Client: The target is human SH3 domain-binding glutamic acid-rich-like protein 3: SGLRVYSTSVTGSREIKSQQSEVTRILDGKRIQYQLVDISQDNALRDEMRALAGNPKATPPQIVNGDQYCGDYELFVEAVEQNTLQEFLKLA

The starting antibody Fv is: VH: EVQLVQSGAEVKKPGASVKVSCKASGYTFTWYRYHWVRQAPGQGLEWIGGIAPKVGHTKYRRKFQGRVTMTADTSTSTVYMELSSLRSEDTAVYYCTRHEKSPDIYALDYWGQGTLVTVSS VL: DVQVTQSPSSLSASVGDRVTITCRSSQSLSGLLGYSKLSWYLHKPGKAPQLLIYGASSRASGVPDRFSGSGSGTDFTLTISSLQPEDFATYYCLQQYLLRFTFGQGTKVEIK

In silico complex, binder last:
């Protein structure tokens, strides 16, 4: 699939660290394949994340599938709680 | 320059529905989530629900589930709240508010002016 | 559901007084998939609510430094170090858990 999780390995925010770790932990636990994209590697990756999210202030984690924006941490966790993760991730 | 402008006051009878609009300006509408909060006379603020226009996601407080519908029109940068089966206790001022979700803020940072909805027989 | 209790429900104070308002949430977030944020709002009759404090302790833009917030876990405090005439209002804390919001019942600060 084209599933990607935008993250950052360089951040002072405990919330960002916690949120992105929770997303990857859940995806790993469910054996869902994804690419981890570290925006600290290149400002172009941050700009890409923000363009896909449609928000110049967007911060990791952000989840996309191909060219489709899935959502942020809060929407991801809501999908987990409602047992709608497949729909959220746009997996066929 | 950021503004949320709500539709005008409404007077309704019990059993009717009301639809309140909230037009956003001064920023990109789809960057944010929106929530509706009301205050009945003599009462505190009460969260009703919210909508994320970019993805179309809605979440409602349980007591309003089944009576409230929130929608968004991205072409007009407007969110709507429709409350059906109105009762006298639904008389309140209804506010729309913008949800800033950046990790540094995570708060309801801008509010509409409020819309008085009066339900009377 | 999360219960959020403010204390006191109302108070009378004079200009220059130090005012302390507390907010207690019934929910522990340990082990949950979400996180919670606490913010404080000022509300005057006939006006929209106004954000004062976000992230428990950070002042919103334009908010005077006499307003401060503190606390963590389930217990939070808003302090007004020297009450001014424009500060007579009702104050609300707001607990966010994921996409759900719960306001405290409010604290009305009145002129003595």
């Amino acid at each position: 699939s084209g599933l990607r999780v935008y993250s950052t390995s360089v951040t002072g925010s405990r919330e960002i660290k916690s949120q992105q770790s929770e997303v990857t932990r859940i995806l790993d636990g469910k054996r869902i394949q994804y690419q981890l994209v570290d925006i600290s590697q290149d400002n172009a990756l941050r700009d890409e994340m923000r363009a896909l999210a449609g928000n110049p202030k967007a911060t990791p984690p952000q989840i996309v599938n191909g060219d489709q924006y899935c959502g942020d941490y809060e929407l991801f966790v809501e999908a987990v709680e409602q047992n709608t993760l497949q729909e959220f991730l746009k997996l066929a | 320059e950021v503004q949320l402008v709500q539709s005008g006051a409404e007077v309704k009878k019990p059993g009717a529905s009301v639809k309140v609009s909230c037009k956003a300006s001064g920023y990109t509408f789809t960057w944010y989530r929106y929530h509706w909060v009301r205050q009945a006379p003599g009462q505190g603020l009460e969260w009703i629900g919210g909508i994320a226009p970019k993805v179309g996601h809605t979440k409602y407080r349980r007591k309003f589930q089944g009576r409230v519908t929130m929608t968004a029109d991205t072409s007009t940068s407007t969110v709507y709240m429709e409350l059906s089966s109105l009762r006298s206790e639904d008389t309140a001022v209804y506010y729309c508010t913008r949800h800033e979700k950046s990790p540094d803020i995570y708060a309801l940072d801008y509010w509409g002016q409020g819309t008085l909805v009066t339900v009377s027989s | 559901d999360v219960q959020v209790t403010q204390s006191p429900s109302s108070l009378s104070a004079s200009v220059g007084d130090r005012v302390t308002i507390t907010c207690r949430s019934s929910q522990s977030l340990s082990g949950l998939l979400g996180y919670s944020k606490l913010s404080w709002y000022l509300h005057k009759p006939g006006k929209a609510p106004q954000l004062l404090i976000y992230g428990a302790s950070s002042r919103a833009s334009g908010v005077p430094d006499r307003f401060s917030g503190s606390g963590s876990g389930t217990d939070f405090t808003l302090t007004i170090s020297s009450l001014q005439p424009e500060d007579f209002a009702t104050y609300y804390c707001l607990q966010q858990y994921l996409l759900r919001f719960t306001f405290g019942q409010g604290t009305k600060v009145e002129i003595k």

Consultant: All structures and binding effects here are predicted rather than measured.

Client: Numbering sequentially along the heavy chain (HC) and light chain (LC), the first variant is LC L98P. Leu98 rests against target Val77. What happens?

Consultant: It is predicted to be harmless. Proline keeps Val77 and reaches target Glu74, but LC Leu99 loses Glu74, possibly an even trade. The template, our running best, remains the starting design.

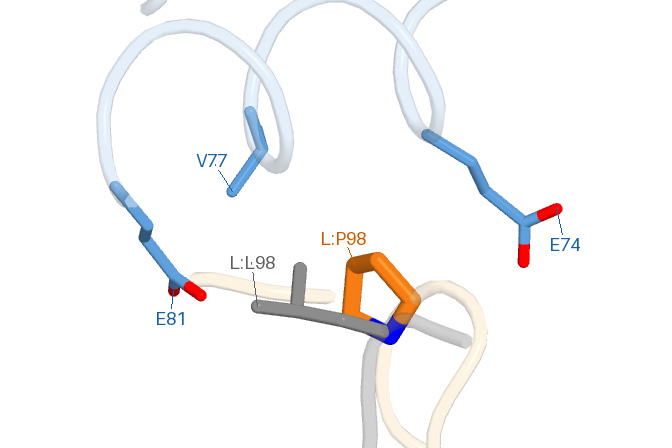
LC L98P, old side chain gray and new orange, with target Glu74, Val77 and Glu81 in blue. The close-ups each come from a single predicted structure, whose polar contacts are dashed; a bond that most other predictions lack is treated as absent in the text.

Client: What about HC W31M, Y32W and P103F with LC Q96Y? On the target, Trp31 engages Gly54, Asn55 and Pro56, Tyr32 grazes Lys57, Pro103 meets Thr59, and Gln96 grazes Glu74.

Consultant: Together they are predicted to be harmless. Met31 loses tryptophan's hydrogen bonds and Trp32 makes no lasting contact, while Phe103 meets target Ser13 and Glu15, and Tyr96 hydrogen-bonds to Glu74. Gains may offset losses.

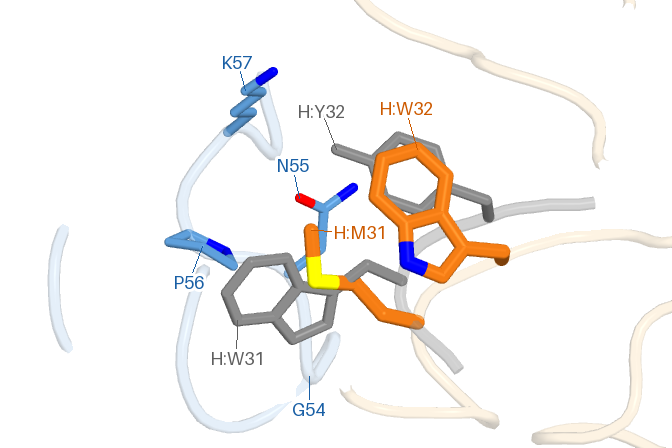
HC W31M and Y32W beside target Gly54 through Lys57.

Client: And HC K54S, where lysine lies against target Tyr69?

Consultant: The prediction is harmless. Serine only brushes the ring, suggesting that lysine's packing contributes little.

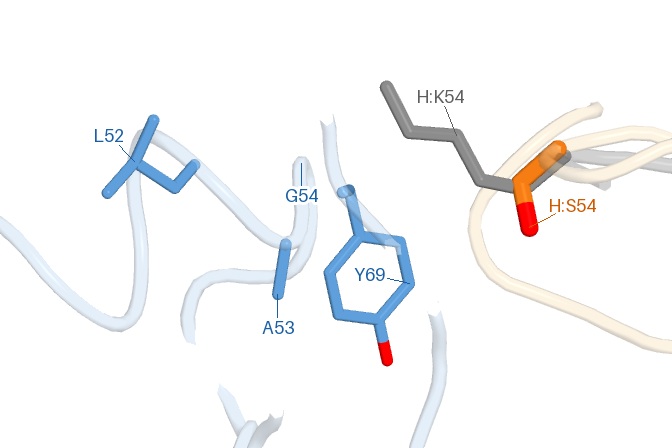
HC K54S with target Ala53 and Tyr69.

Client: Next come HC W31Y, K54N and Y106K with LC L33F. Besides the Trp31 and Lys54 contacts, Tyr106 touches target Glu74, and Leu33 skims Glu22 and Tyr73.

Consultant: This variant is predicted to be harmless. Phe33 settles against target Glu22, Ile26, Tyr73 and Val77, and Lys106 pairs with Glu74. However, Trp31's hydrogen bonds and LC Arg100's salt bridges disappear, perhaps cancelling the benefit.

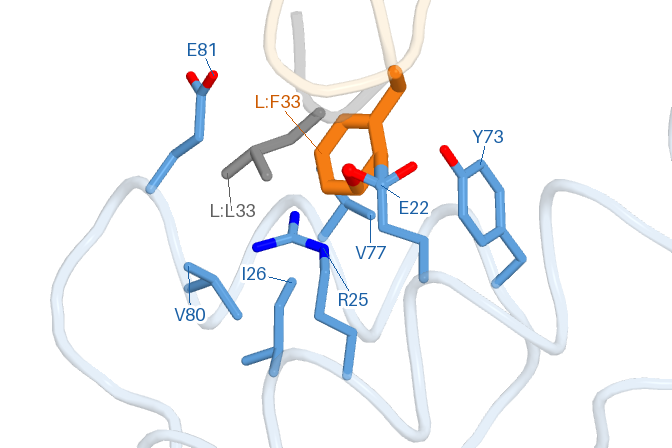
LC L33F with target Glu22, Ile26, Tyr73 and Val77.

Client: How about HC R33F, K59R and Y106S with LC Y35E? Arg33 forms salt bridges with target Asp72 and Glu74, and Lys59 with Glu78. Tyr106 touches Glu74, and Tyr35 grazes Glu15.

Consultant: It comes out as harmless in the predictions. Arg59 keeps its bridge, Ser106 loses contact, and Glu35 sits near the like-charged Glu15. Phe33 leans on target Leu75 and HC Lys101 picks up Glu74, which may compensate.

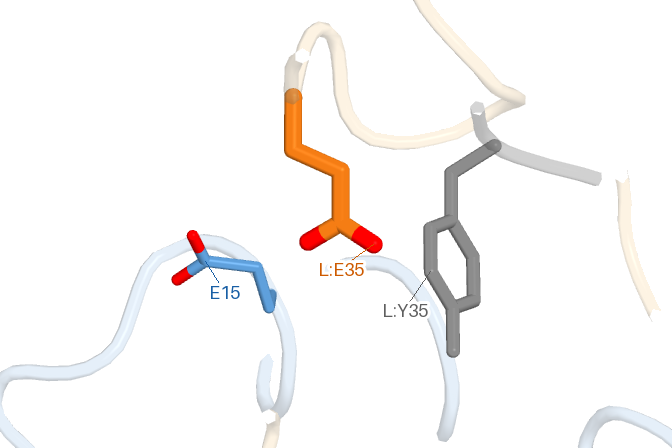
LC Y35E near target Glu15, with the old binder laid onto the new pose.

Client: And HC W31Y and Y106P with LC L33F and K37R? Lys37 pairs with target Glu15, and the others start with the contacts described.

Consultant: That combination is predicted to be harmful. Arg37 keeps the bridge and Phe33 meets target Ile26 and Val77, but Pro106 loses Glu74. Proline may constrain its loop badly, since variants with lysine or serine there hold level, though no substitution is isolated.

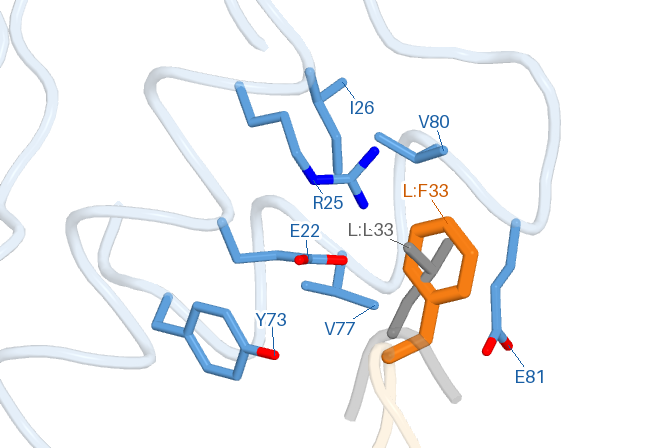
LC L33F with target Ile26, Val77 and their neighbors.

Client: Still on the starting design, what does LC L98I do to the position touching target Val77?

Consultant: It is predicted to be slightly helpful and becomes the template. Isoleucine touches both Val77 and Glu74, although LC Arg100 loses target Glu78. Proline reaches the same pair without benefit, so isoleucine's branched shape may fit a little better.

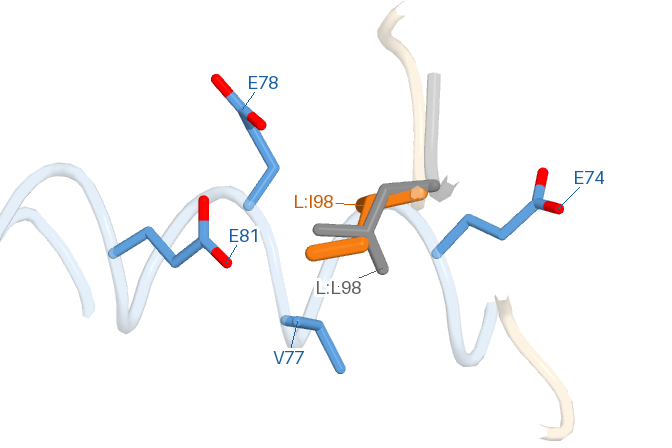
LC L98I with target Glu74, Val77 and Glu78.

Client: What about LC L33R? In this template, Leu33 has no stable target contact.

Consultant: This is predicted to be helpful, and it is carried forward. Arginine forms salt bridges with target Glu22 and Glu81 and lies against Val77. It probably suits the site because its long stem can cover a nonpolar surface while its positive tip reaches the acids.

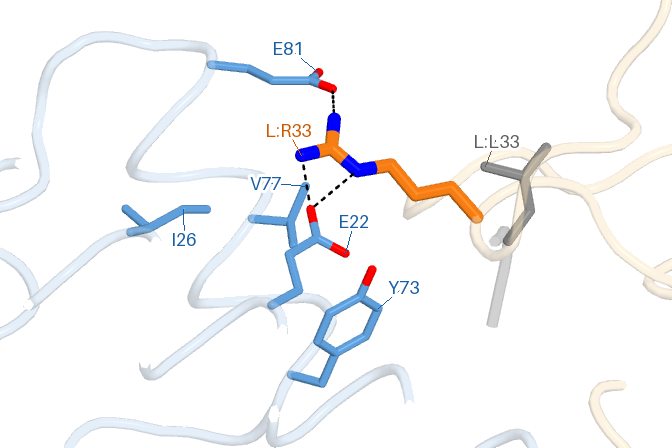
LC L33R with target Glu22, Val77 and Glu81.

Client: And HC K54W, replacing the lysine against target Tyr69?

Consultant: The substitution is predicted to be harmful. Tryptophan hydrogen-bonds to the backbone of target Leu52 and Ala53 and covers Ala53, Gly54 and Tyr69. Meanwhile, HC Trp31 loses its packing on target Asn55, and LC Lys37 loses a bridge to Glu74. Those losses may outweigh the gains, but the contacts don't settle it.

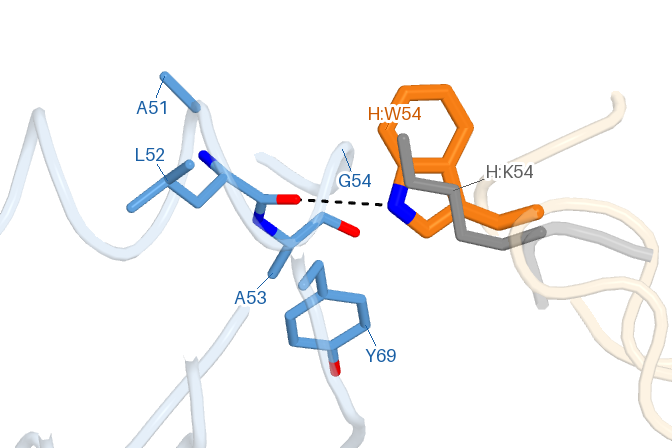
HC K54W with target Leu52, Ala53, Gly54 and Tyr69.

Client: What of the reversal, LC I98L? Ile98 now touches target Glu74, Val77 and Glu78.

Consultant: Going back is predicted to be harmful, so isoleucine stays. Leucine touches target Tyr73 instead of Glu78, and HC Arg33 and LC Lys37 both lose salt bridges. Side-chain shape here may affect how the other loops sit.

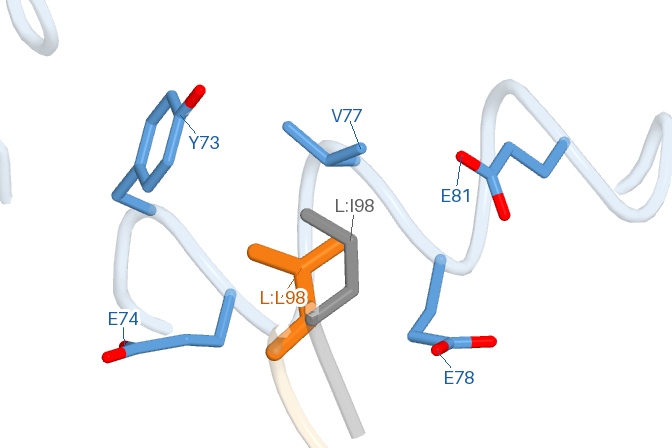
LC I98L with target Tyr73, Glu74, Val77 and Glu78.

Client: How does HC Y106R fare? Tyr106 now hydrogen-bonds to target Glu15 and Gln19 and lies against Glu15 and Glu74.

Consultant: It is predicted to be harmless, leaving the template unchanged. Arginine bridges Glu15 and Glu74, but tyrosine's hydrogen bonds go and HC Asp104 comes near the like-charged Glu15, plausibly erasing any gain.

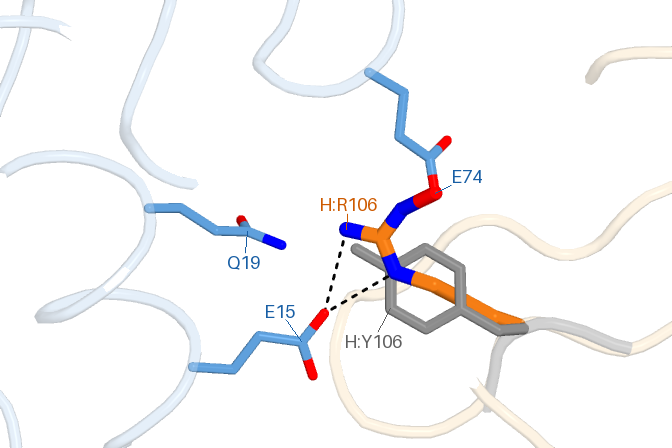
HC Y106R with target Glu15, Gln19 and Glu74.

Client: Next are HC A52N, K54W and I105G with LC S58T. Of these, only Lys54 steadily touches the target, at Tyr69.

Consultant: The set is predicted to be helpful and becomes the template. Trp54 makes the same contacts as before, Asn52 brushes target Leu75, and Gly105 and Thr58 have no lasting contact. Target Glu74 gains a bridge from HC Lys101 and loses one from HC Arg33. Since K54W alone is unfavorable, its companions may help the loops accommodate it, but none can be singled out.

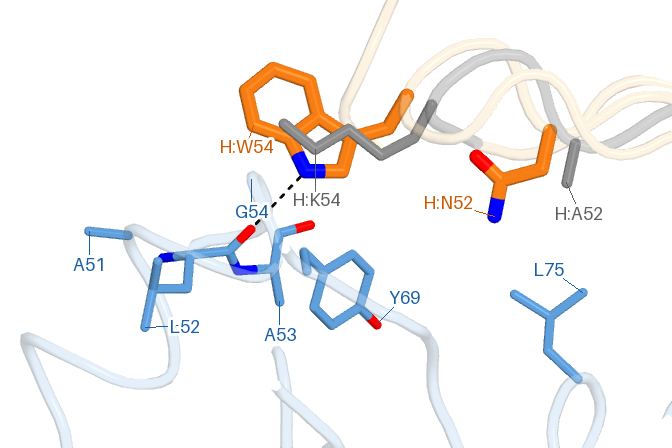
HC K54W and A52N with target Leu52, Ala53, Tyr69 and Leu75.

Client: And HC R33S? That arginine now only skims target Leu75.

Consultant: It is predicted to be harmless and isn't kept. Serine makes no stable contact, but with the arginine's bridges already gone, there is probably little to lose.

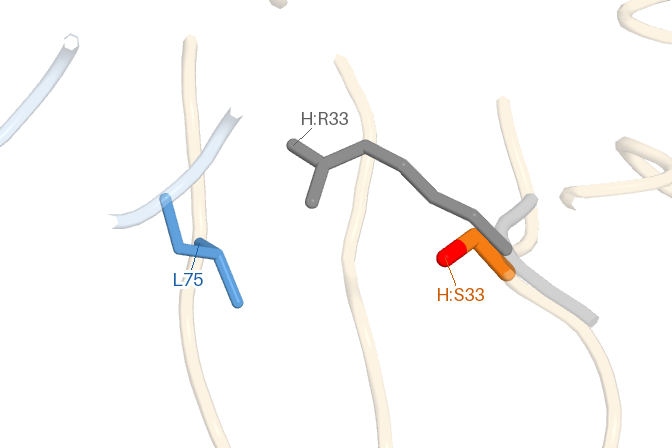
HC R33S near target Leu75.

Client: What about LC Y35L, where tyrosine grazes target Glu15?

Consultant: The predicted effect is harmless, and the template stands. Leucine only brushes target Glu15 and Ser18, suggesting a peripheral position.

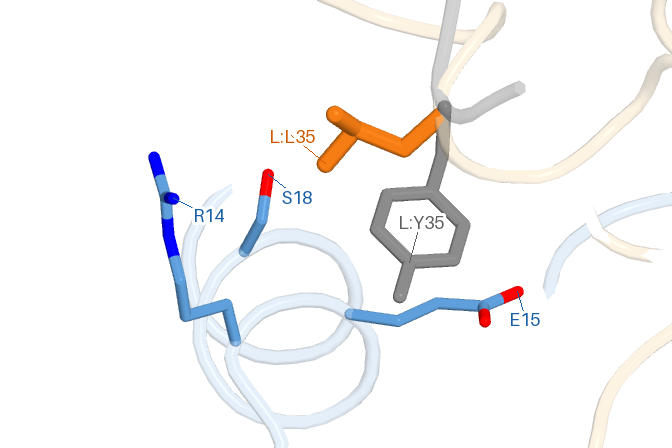
LC Y35L with target Arg14, Glu15 and Ser18.

Client: Which design is best overall?

Consultant: It carries HC A52N, K54W and I105G with LC L33R, S58T and L98I. It is predicted to bind far better than the start, with moderate confidence in the modelled interface: VH: EVQLVQSGAEVKKPGASVKVSCKASGYTFTWYRYHWVRQAPGQGLEWIGGINPWVGHTKYRRKFQGRVTMTADTSTSTVYMELSSLRSEDTAVYYCTRHEKSPDGYALDYWGQGTLVTVSS VL: DVQVTQSPSSLSASVGDRVTITCRSSQSLSGLRGYSKLSWYLHKPGKAPQLLIYGASTRASGVPDRFSGSGSGTDFTLTISSLQPEDFATYYCLQQYILRFTFGQGTKVEIK

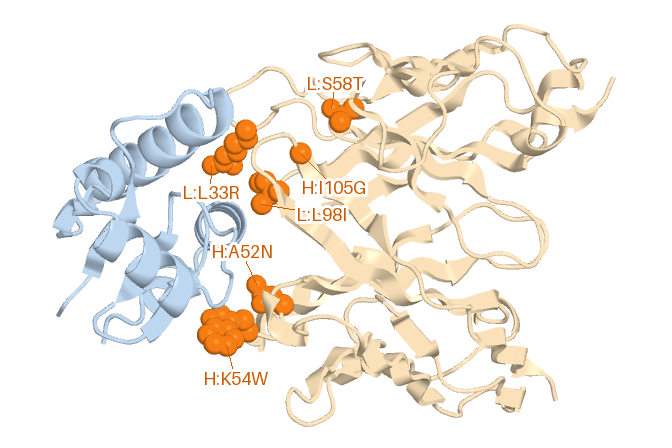
The final complex, target pale blue and binder pale orange, with changed side chains as orange spheres.

Client: So what does this target want from a binder?

Consultant: The predictions favor positive charges facing its acids, with nonpolar packing around target Val77. The clearest evidence supports LC Arg33, reaching target Glu22 and Glu81, and isoleucine over leucine at LC 98. Further salt bridges come from HC Lys59 and Lys101 and LC Lys37 and Arg100, while HC Glu100 pairs with target Lys57.

For packing, HC Trp31 covers target Asn55 and Pro56, HC Trp54 and Val55 meet Tyr69, HC His57 meets Leu75, and LC Leu99 rests on Glu74 and Glu78. The predictions argue against HC Trp54 introduced alone and, less certainly, proline at HC 106. Extra contacts often bring no predicted gain when others are lost in exchange.